The starting design was a 125-residue nanobody directed at the yippee-like protein of gobies (Gobiidae), possibly a single domain of it. All structures and binding effects described here were computed, not measured. Residues are numbered sequentially along each chain, not by an antibody scheme.

Target: MDRQWMTFHCEKCNTVLGDGLSVCGEVKSINCIVLLKVTKDIVINDKKETGQKGDLAHCIYSVLSCRCCRSVVGRIIVSSSAQFSNYRSLFLLQKSKINCYLLDSTSLVKATSMSFDVKPLVESMKEMMLKFETIKSRITYVKQELANSTFSSC

Starting nanobody: QVQLQESGGGLVQPGGSLRLSCAASGFDSWINVMGWFRQAPGKEREFVAASYRRVGETNYADSVKGRFTISTDNAKNTVYLQMNSLNSGDTAVYYCAAGAGPPGVPNLEEFMLYWGQGTQVTVSS

The predicted pose of the binder on its target:
Amino acid sequence: MDRQWMTFHCEKCNTVLGDGLSVCGEVKSINCIVLLKVTKDIVINDKKETGQKGDLAHCIYSVLSCRCCRSVVGRIIVSSSAQFSNYRSLFLLQKSKINCYLLDSTSLVKATSMSFDVKPLVESMKEMMLKFETIKSRITYVKQELANSTFSSC
Amino acid sequence: QVQLQESGGGLVQPGGSLRLSCAASGFDSWINVMGWFRQAPGKEREFVAASYRRVGETNYADSVKGRFTISTDNAKNTVYLQMNSLNSGDTAVYYCAAGAGPPGVPNLEEFMLYWGQGTQVTVSS
């Protein structure tokens, strides 16, 4: 499945939180998908939290919440052991709080039932930077074409 | 599109100070790092300093630790480099860069997608 053709939604209120183009990894031990970019409907809470148990014990992170319903949907790791060091500053969305809308099949599935392709994080981030730049260049081109032509479609 | 504009370069005597600024326009939310690189005549471009967004981490090249300080104004998408105790080895064109990479990653230059045009810093006796 081509994961660039899906959107991520808050399980509670269906607000769009991100898309498949932004996925740069998955951390199975903490059941999270790793995104480089999220929508404006993710709120980064100011208060830092310290993990109390499991693989996040003693990690310091910021909580991510949905703007519309205030549900906690993930975290940003600020300080961690070497195990999670490379995931700091990235958006970690909790799969149990996320539904995926699959454009190809027009279906909604829980993110917990999905497996995201495994690539080394570094390779994924480099590929995504190039994809974002390509998309931005195409959007700029389309905007220029619309401004230069009489627009009467619909 | 992201555009980076450096300012604050110039001529300074050994032991002096300069403050460089880099203003970003068109900044994308996926960018998690901004930094400074420099290139002296006849040498390869080298890392100077970086600041990672959302985590407050900064990194420095060994040659500038204790003398240079990187800081940010995230509301203005601007990064600064305070350069103190300058010596002739600091003479170079200084480039601002932005991209996305894991904090502490080796060879940060490979993760920089956008670059400024550079600003000249000359330390002369």
């Amino acid at each position: 499945m081509d994961r660039q053709w899906m959107t991520f939604h808050c399980e509670k209120c269906n607000t769009v939180l991100g898309d498949g183009l932004s996925v740069c990894g998955e951390v199975k031990s903490i059941n999270c998908i790793v995104l480089l970019k999220v929508t404006k409907d993710i709120v980064i809470n100011d208060k830092k939290e310290t993990g109390q148990k499991g693989d996040l014990a003693h990690c310091i992170y910021s909580v991510l919440s949905c703007r519309c319903c205030r549900s906690v949907v993930g975290r940003i790791i600020v300080s961690s052991s070497a195990q999670f060091s490379n995931y700091r500053s990235l958006f970690l969305l909790q799969k149990s709080k996320i539904n995926c809308y699959l454009l190809d099949s027009t279906s909604l599935v829980k993110a917990t039932s999905m497996s995201f392709d495994v690539k080394p994080l570094v390779e994924s981030m480099k590929e995504m930077m190039l994809k974002f730049e390509t998309i931005k260049s195409r959007i700029t081109y389309v905007k220029q074409e619309l401004a230069n032509s009489t627009f009467s479609s619909c | 599109q992201v555009q980076l504009q450096e300012s604050g370069g110039g001529l300074v005597q050994p032991g002096g100070s300069l403050r460089l600024s880099c203003a970003a326009s068109g900044f994308d939310s996926w960018i998690n790092v901004m930094g400074w690189f420099r290139q002296a005549p006849g040498k390869e471009r080298e890392f100077v300093a970086a600041s990672y967004r959302r985590v407050g981490e900064t990194n420095y090249a060994d040659s500038v630790k204790g003398r240079f300080t990187i800081s940010t104004d995230n509301a203005k998408n601007t990064v600064y480099l305070q350069m103190n105790s300058l010596n002739s080895g600091d003479t170079a064109v200084y480039y601002c860069a932005a991209g996305a990479g894991p904090p502490g990653v080796p060879n940060l230059e490979e993760f920089m997608l956008y670059w400024g045009q550079g600003t000249q810093v000359t330390v002369s006796s």

CDR1 and CDR3 lay along a target helix spanning Val122 to Ile139, with binder Trp30 and Ala100 against target Leu36 and Met129. CDR2 met target Val78, Phe91 and the Arg88–Ser89 loop. Salt bridges joined binder Asp28, Glu57 and Glu110 to target Lys136, Arg88 and Lys126, respectively. Each variant was built on the best design so far, called the parent.

## Variant 1

Asp28→Tyr in CDR1 was predicted to be strongly detrimental to binding relative to the parent. Aspartate had formed a salt bridge with target Lys136, whereas tyrosine only rested against that residue. Beyond the lost charge pair, the bulky ring may have been hard to accommodate beside the helix. The parent was kept.

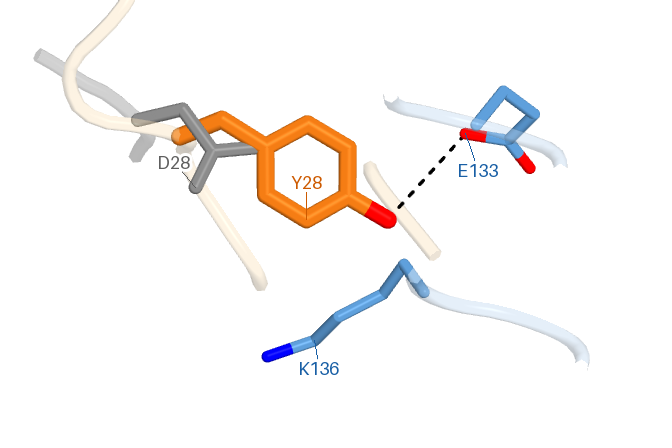
Asp28→Tyr near target Glu133 and Lys136, with the old side chain gray, the new one orange and target residues blue. Here and below, any dashes link polar atoms that lie close in one sampled model; some don't hold up in repeat predictions, and the text doesn't count them.

## Variant 2

With Gly101→Arg in CDR3, predicted affinity fell sharply. Glycine had only grazed target Met125, and the variant could not be placed reliably on the target. The loop may have needed glycine's flexibility or small size. The replacement was dropped.

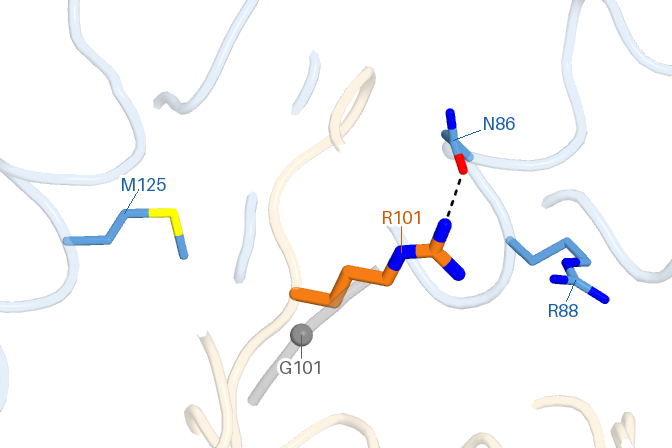
Gly101→Arg near target Asn86, Arg88 and Met125.

## Variant 3

In the Gly26→Glu, Ala100→Arg and Phe111→Gly variant, modelled recognition of the target was much poorer. In the parent, the Gly26 backbone hydrogen-bonded to target Lys136, Ala100 touched target Leu36 and Met129, and Phe111 lay against target Val122 and Lys126. No dependable binding mode emerged. A charge at a nonpolar patch and the loss of a ring were both plausible causes, but could not be separated. The parent stood.

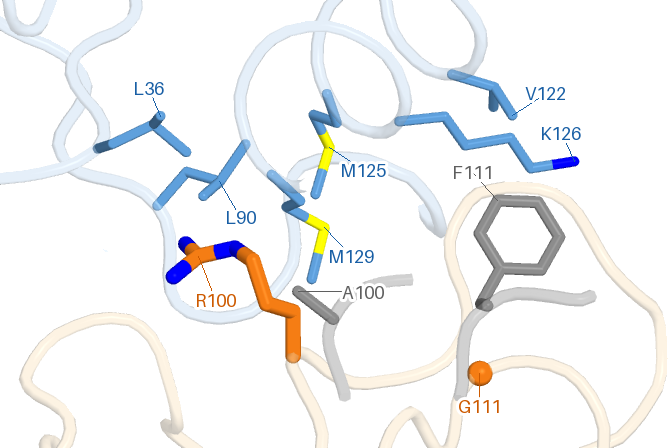
Ala100→Arg and Phe111→Gly near target Leu36, Val122, Lys126 and Met129.

## Variant 4

Pro103→Val in CDR3 was likely to benefit binding relative to the parent. Valine kept proline's packing against target Arg88 but lost the backbone hydrogen bond to it, and binder Pro102 left target Asn86. These losses did not explain the gain, though removing the proline ring may have let the loop settle more favorably. This variant became the parent.

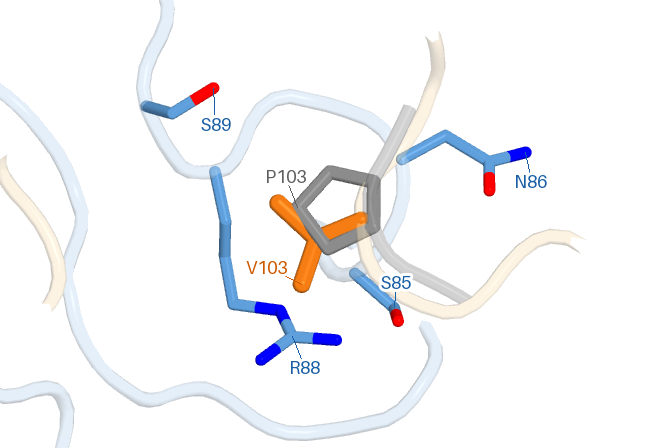
Pro103→Val near target Ser85, Asn86, Arg88 and Ser89.

## Variant 5

Arg54→Tyr, Val55→Ile and Ala100→Ile together raised predicted affinity. Tyr54 gave up arginine's hydrogen bond to the target Ser89 backbone, kept target Phe91 and reached Ile44. Ile55 added target Ile76 to valine's contacts. Ile100 touched target Met129 and Phe132 as well as Leu36, alanine's only partner in the parent.

CDR1 contacts also shifted: binder Trp30 exchanged target Met129 for Leu21 and Ser22, Asp28 traded a salt bridge with target Lys37 for contact with Phe132, and Asn32 lost its hydrogen bond to target Ser89. Fuller coverage of nonpolar surface probably helped, although no single replacement could be credited. All three were carried forward.

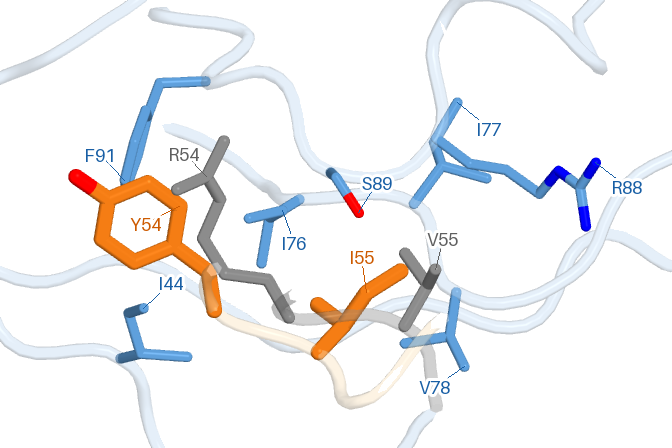
Arg54→Tyr and Val55→Ile near target Ile44, Ile76, Val78, Arg88, Ser89 and Phe91.

## Variant 6

In the Val103→Pro variant, a reversion, computed recognition was poorer. Both residues lay against target Arg88 and made a backbone hydrogen bond to target Asn86, while binder Phe111 gained target Val122. The contacts did not account for the decline, which again suggested an unfavorable constraint from proline. Valine was retained.

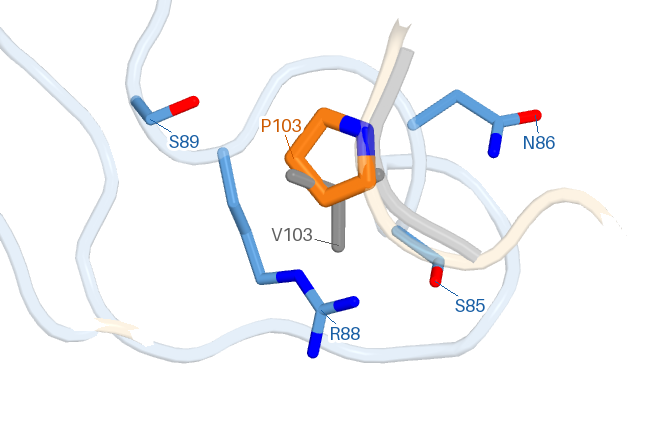
Val103→Pro near target Asn86, Arg88 and Ser89.

## Variant 7

Ile100→Tyr was expected to impair binding severely. Tyrosine kept isoleucine's contacts, added target Met125 and Met128, and hydrogen-bonded to the backbone of Met128 and Met129. Binder Asn32 regained its bond to target Ser89 but left Leu36, and Trp30 left target Leu21. Despite its extra contacts, the large, polar-tipped ring may have crowded the site and disturbed CDR1. Isoleucine stayed.

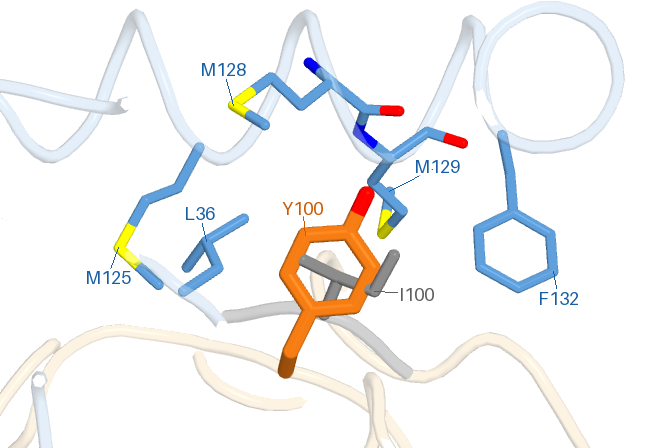
Ile100→Tyr among target Leu36, Met125, Met128, Met129 and Phe132.

## Variant 8

The combination of Asp28→Thr, Tyr52→Leu and Glu57→Tyr lowered predicted affinity steeply. Asp28 had touched target Phe132, Tyr52 had brushed target Ser89, and Glu57 had paired with target Arg88. The variant yielded no trustworthy model of the complex. Removal of that salt bridge was one possible cause, but it was not tested alone. The set was discarded.

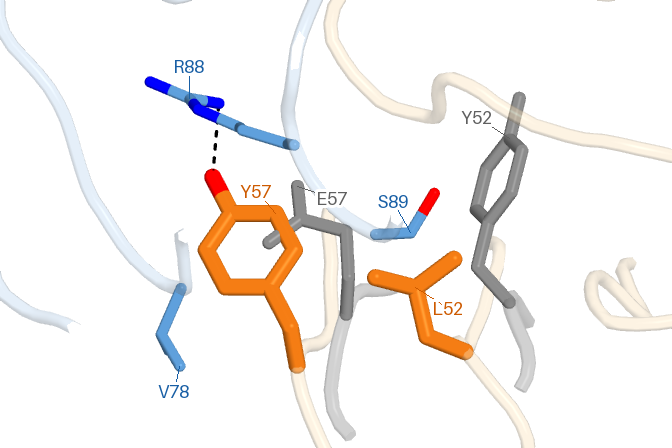
Glu57→Tyr and Tyr52→Leu near target Val78, Arg88 and Ser89.

## Variant 9

In the Pro106→Arg variant, modelled recognition was essentially intact. Neither residue made lasting contact with the target, which probably explained why so different a side chain was tolerated at this CDR3 position. The parent was kept.

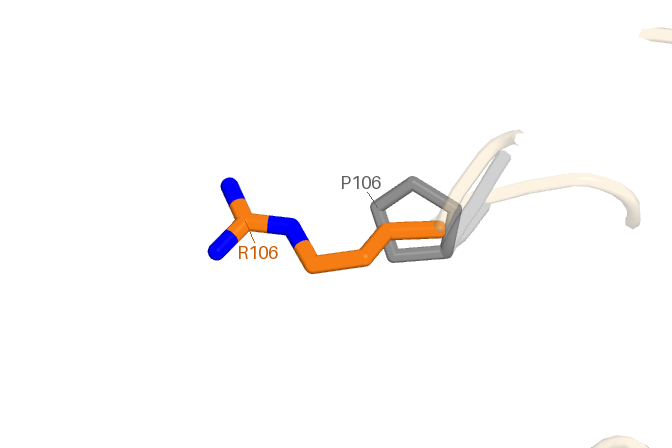
Pro106→Arg, with no target residue close enough to be drawn.

## Variant 10

Ile55→Leu in CDR2 was likely neutral for binding. Leucine kept target Ile76 and Val78 but lost Arg88 and Ser89. Binder Tyr54 left target Ile44, while Phe111 gained target Met125. Either aliphatic isomer apparently covered the nonpolar strand residues adequately. Leucine was not adopted.

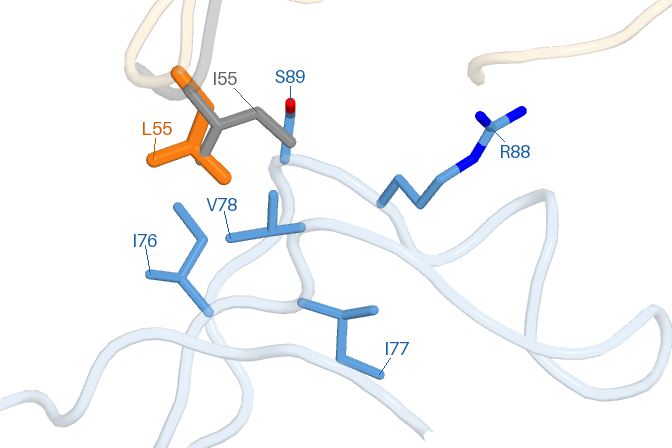
Ile55→Leu near target Ile76, Val78, Arg88 and Ser89.

## Variant 11

Val103→Ile left predicted affinity about level. Isoleucine preserved both the packing on target Arg88 and the backbone bond to target Asn86, and binder Phe111 gained target Val122. The added carbon seemed to offer little over the similarly branched valine, which remained.

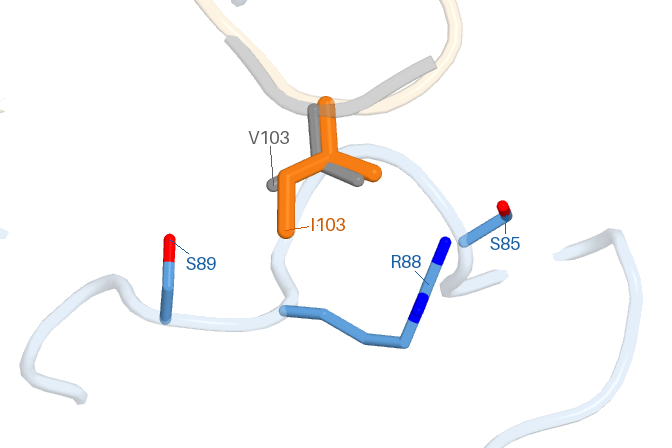
Val103→Ile near target Ser85, Arg88 and Ser89.

## Variant 12

In the Phe111→Tyr variant, computed recognition was far poorer. Both rings lay against target Lys126, but contacts moved elsewhere. Binder Leu113 and Tyr114 gained contacts in the target's Glu133–Lys136 region, Trp30 lost target Ile135 and Ile139, and Val103 lost its bond to target Asn86. The added hydroxyl may have shifted the nanobody along the helix. Phenylalanine was retained.

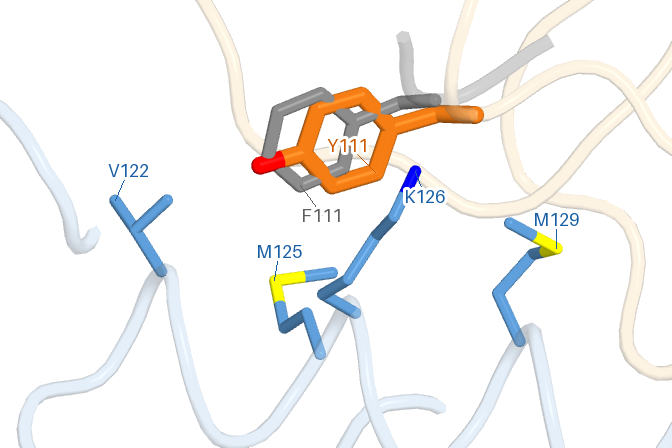
Phe111→Tyr near target Val122, Met125, Lys126 and Met129.

## Variant 13

Asp28→Thr, now made alone, was predicted to benefit binding. Aspartate had touched target Phe132 and no longer formed a salt bridge in this parent. Threonine made no persistent target contact, but neighboring binder Phe27 came to lie against target Phe132, Lys136 and Ile139. A small, uncharged residue may have let that ring reach the helix, and was evidently not enough by itself to explain the outcome of variant 8. This variant became the parent.

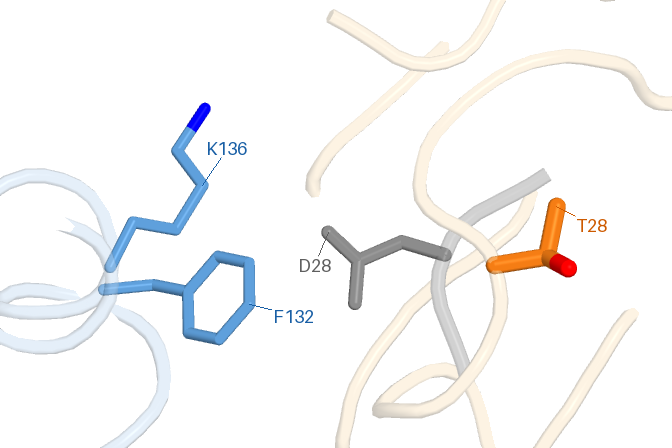
Asp28→Thr near target Phe132 and Lys136.

## Variant 14

With Pro102→Ile in CDR3, predicted affinity dropped markedly. Isoleucine added target Asn86 and Leu121 to proline's contacts with Val122 and Met125, and binder Ile100 and Phe111 also gained target Met125. However, binder Phe27 lost its hold on the helix. Proline may have maintained a loop shape that let CDR1 and CDR3 engage together. The replacement was dropped.

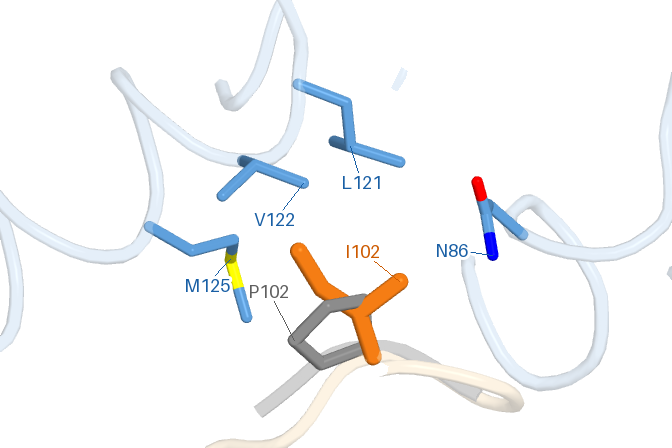
Pro102→Ile near target Asn86, Leu121, Val122 and Met125.

## Variant 15

In the Trp30→Phe, Tyr54→Val and Ile55→His variant, modelled recognition was much weaker, and the position of the nanobody was uncertain. Trp30 had spanned a broad target surface from Leu21 and Leu36 to Phe132 and Ile139, while Tyr54 and Ile55 had covered target Ile76, Val78 and Phe91. Smaller or more polar side chains probably served these patches less well, though their separate effects were unknown. The parent stood.

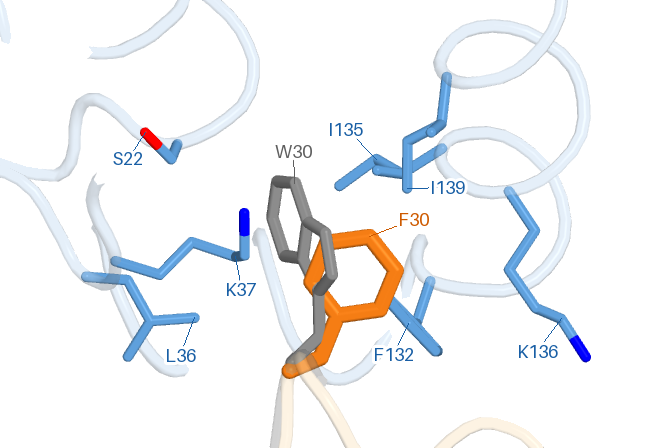
Trp30→Phe, with the variant laid onto the parent's pose, near target Leu36, Lys37, Phe132, Ile135 and Ile139.

## Final design and target preferences

The best design was variant 13, carrying Asp28→Thr, Arg54→Tyr, Val55→Ile, Ala100→Ile and Pro103→Val. It was predicted to bind far better than the starting nanobody, with a confidently modelled interface.

Final nanobody: QVQLQESGGGLVQPGGSLRLSCAASGFTSWINVMGWFRQAPGKEREFVAASYRYIGETNYADSVKGRFTISTDNAKNTVYLQMNSLNSGDTAVYYCAAGIGPVGVPNLEEFMLYWGQGTQVTVSS

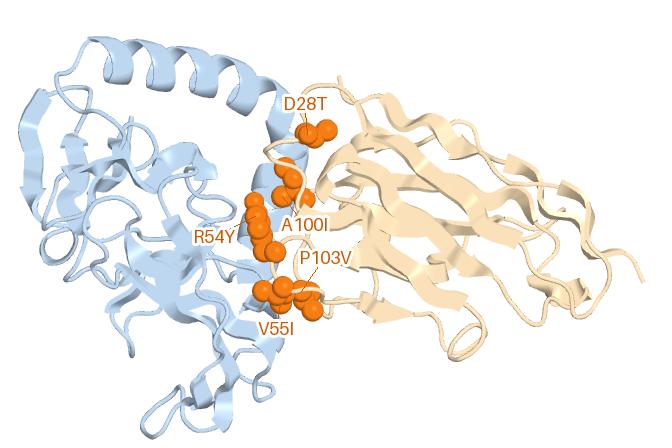
The final complex, with the target pale blue, the nanobody pale orange and side chains that differ from the start shown as orange spheres.

The predictions favored nonpolar coverage of two target surfaces. On the helix around Phe132 and the adjacent Leu36, the binder presented aromatic Phe27 and Trp30 and aliphatic Ile100 and Leu113. On the strand residues Ile76, Val78 and Phe91, it presented Tyr54 and an aliphatic residue at 55, either isoleucine or leucine. Binder Glu57 and Glu110 kept their salt bridges to target Arg88 and Lys126, although neither was tested alone.

The predictions also favored a small, neutral residue at binder position 28, glycine at 101, proline at 102, valine or isoleucine at 103 and phenylalanine at 111, while position 106 tolerated arginine. They disfavored tyrosine at 28, 100 or 111, arginine at 101, isoleucine at 102 and proline at 103. Extra local contacts were best avoided when they came at the cost of CDR1's fit against the target.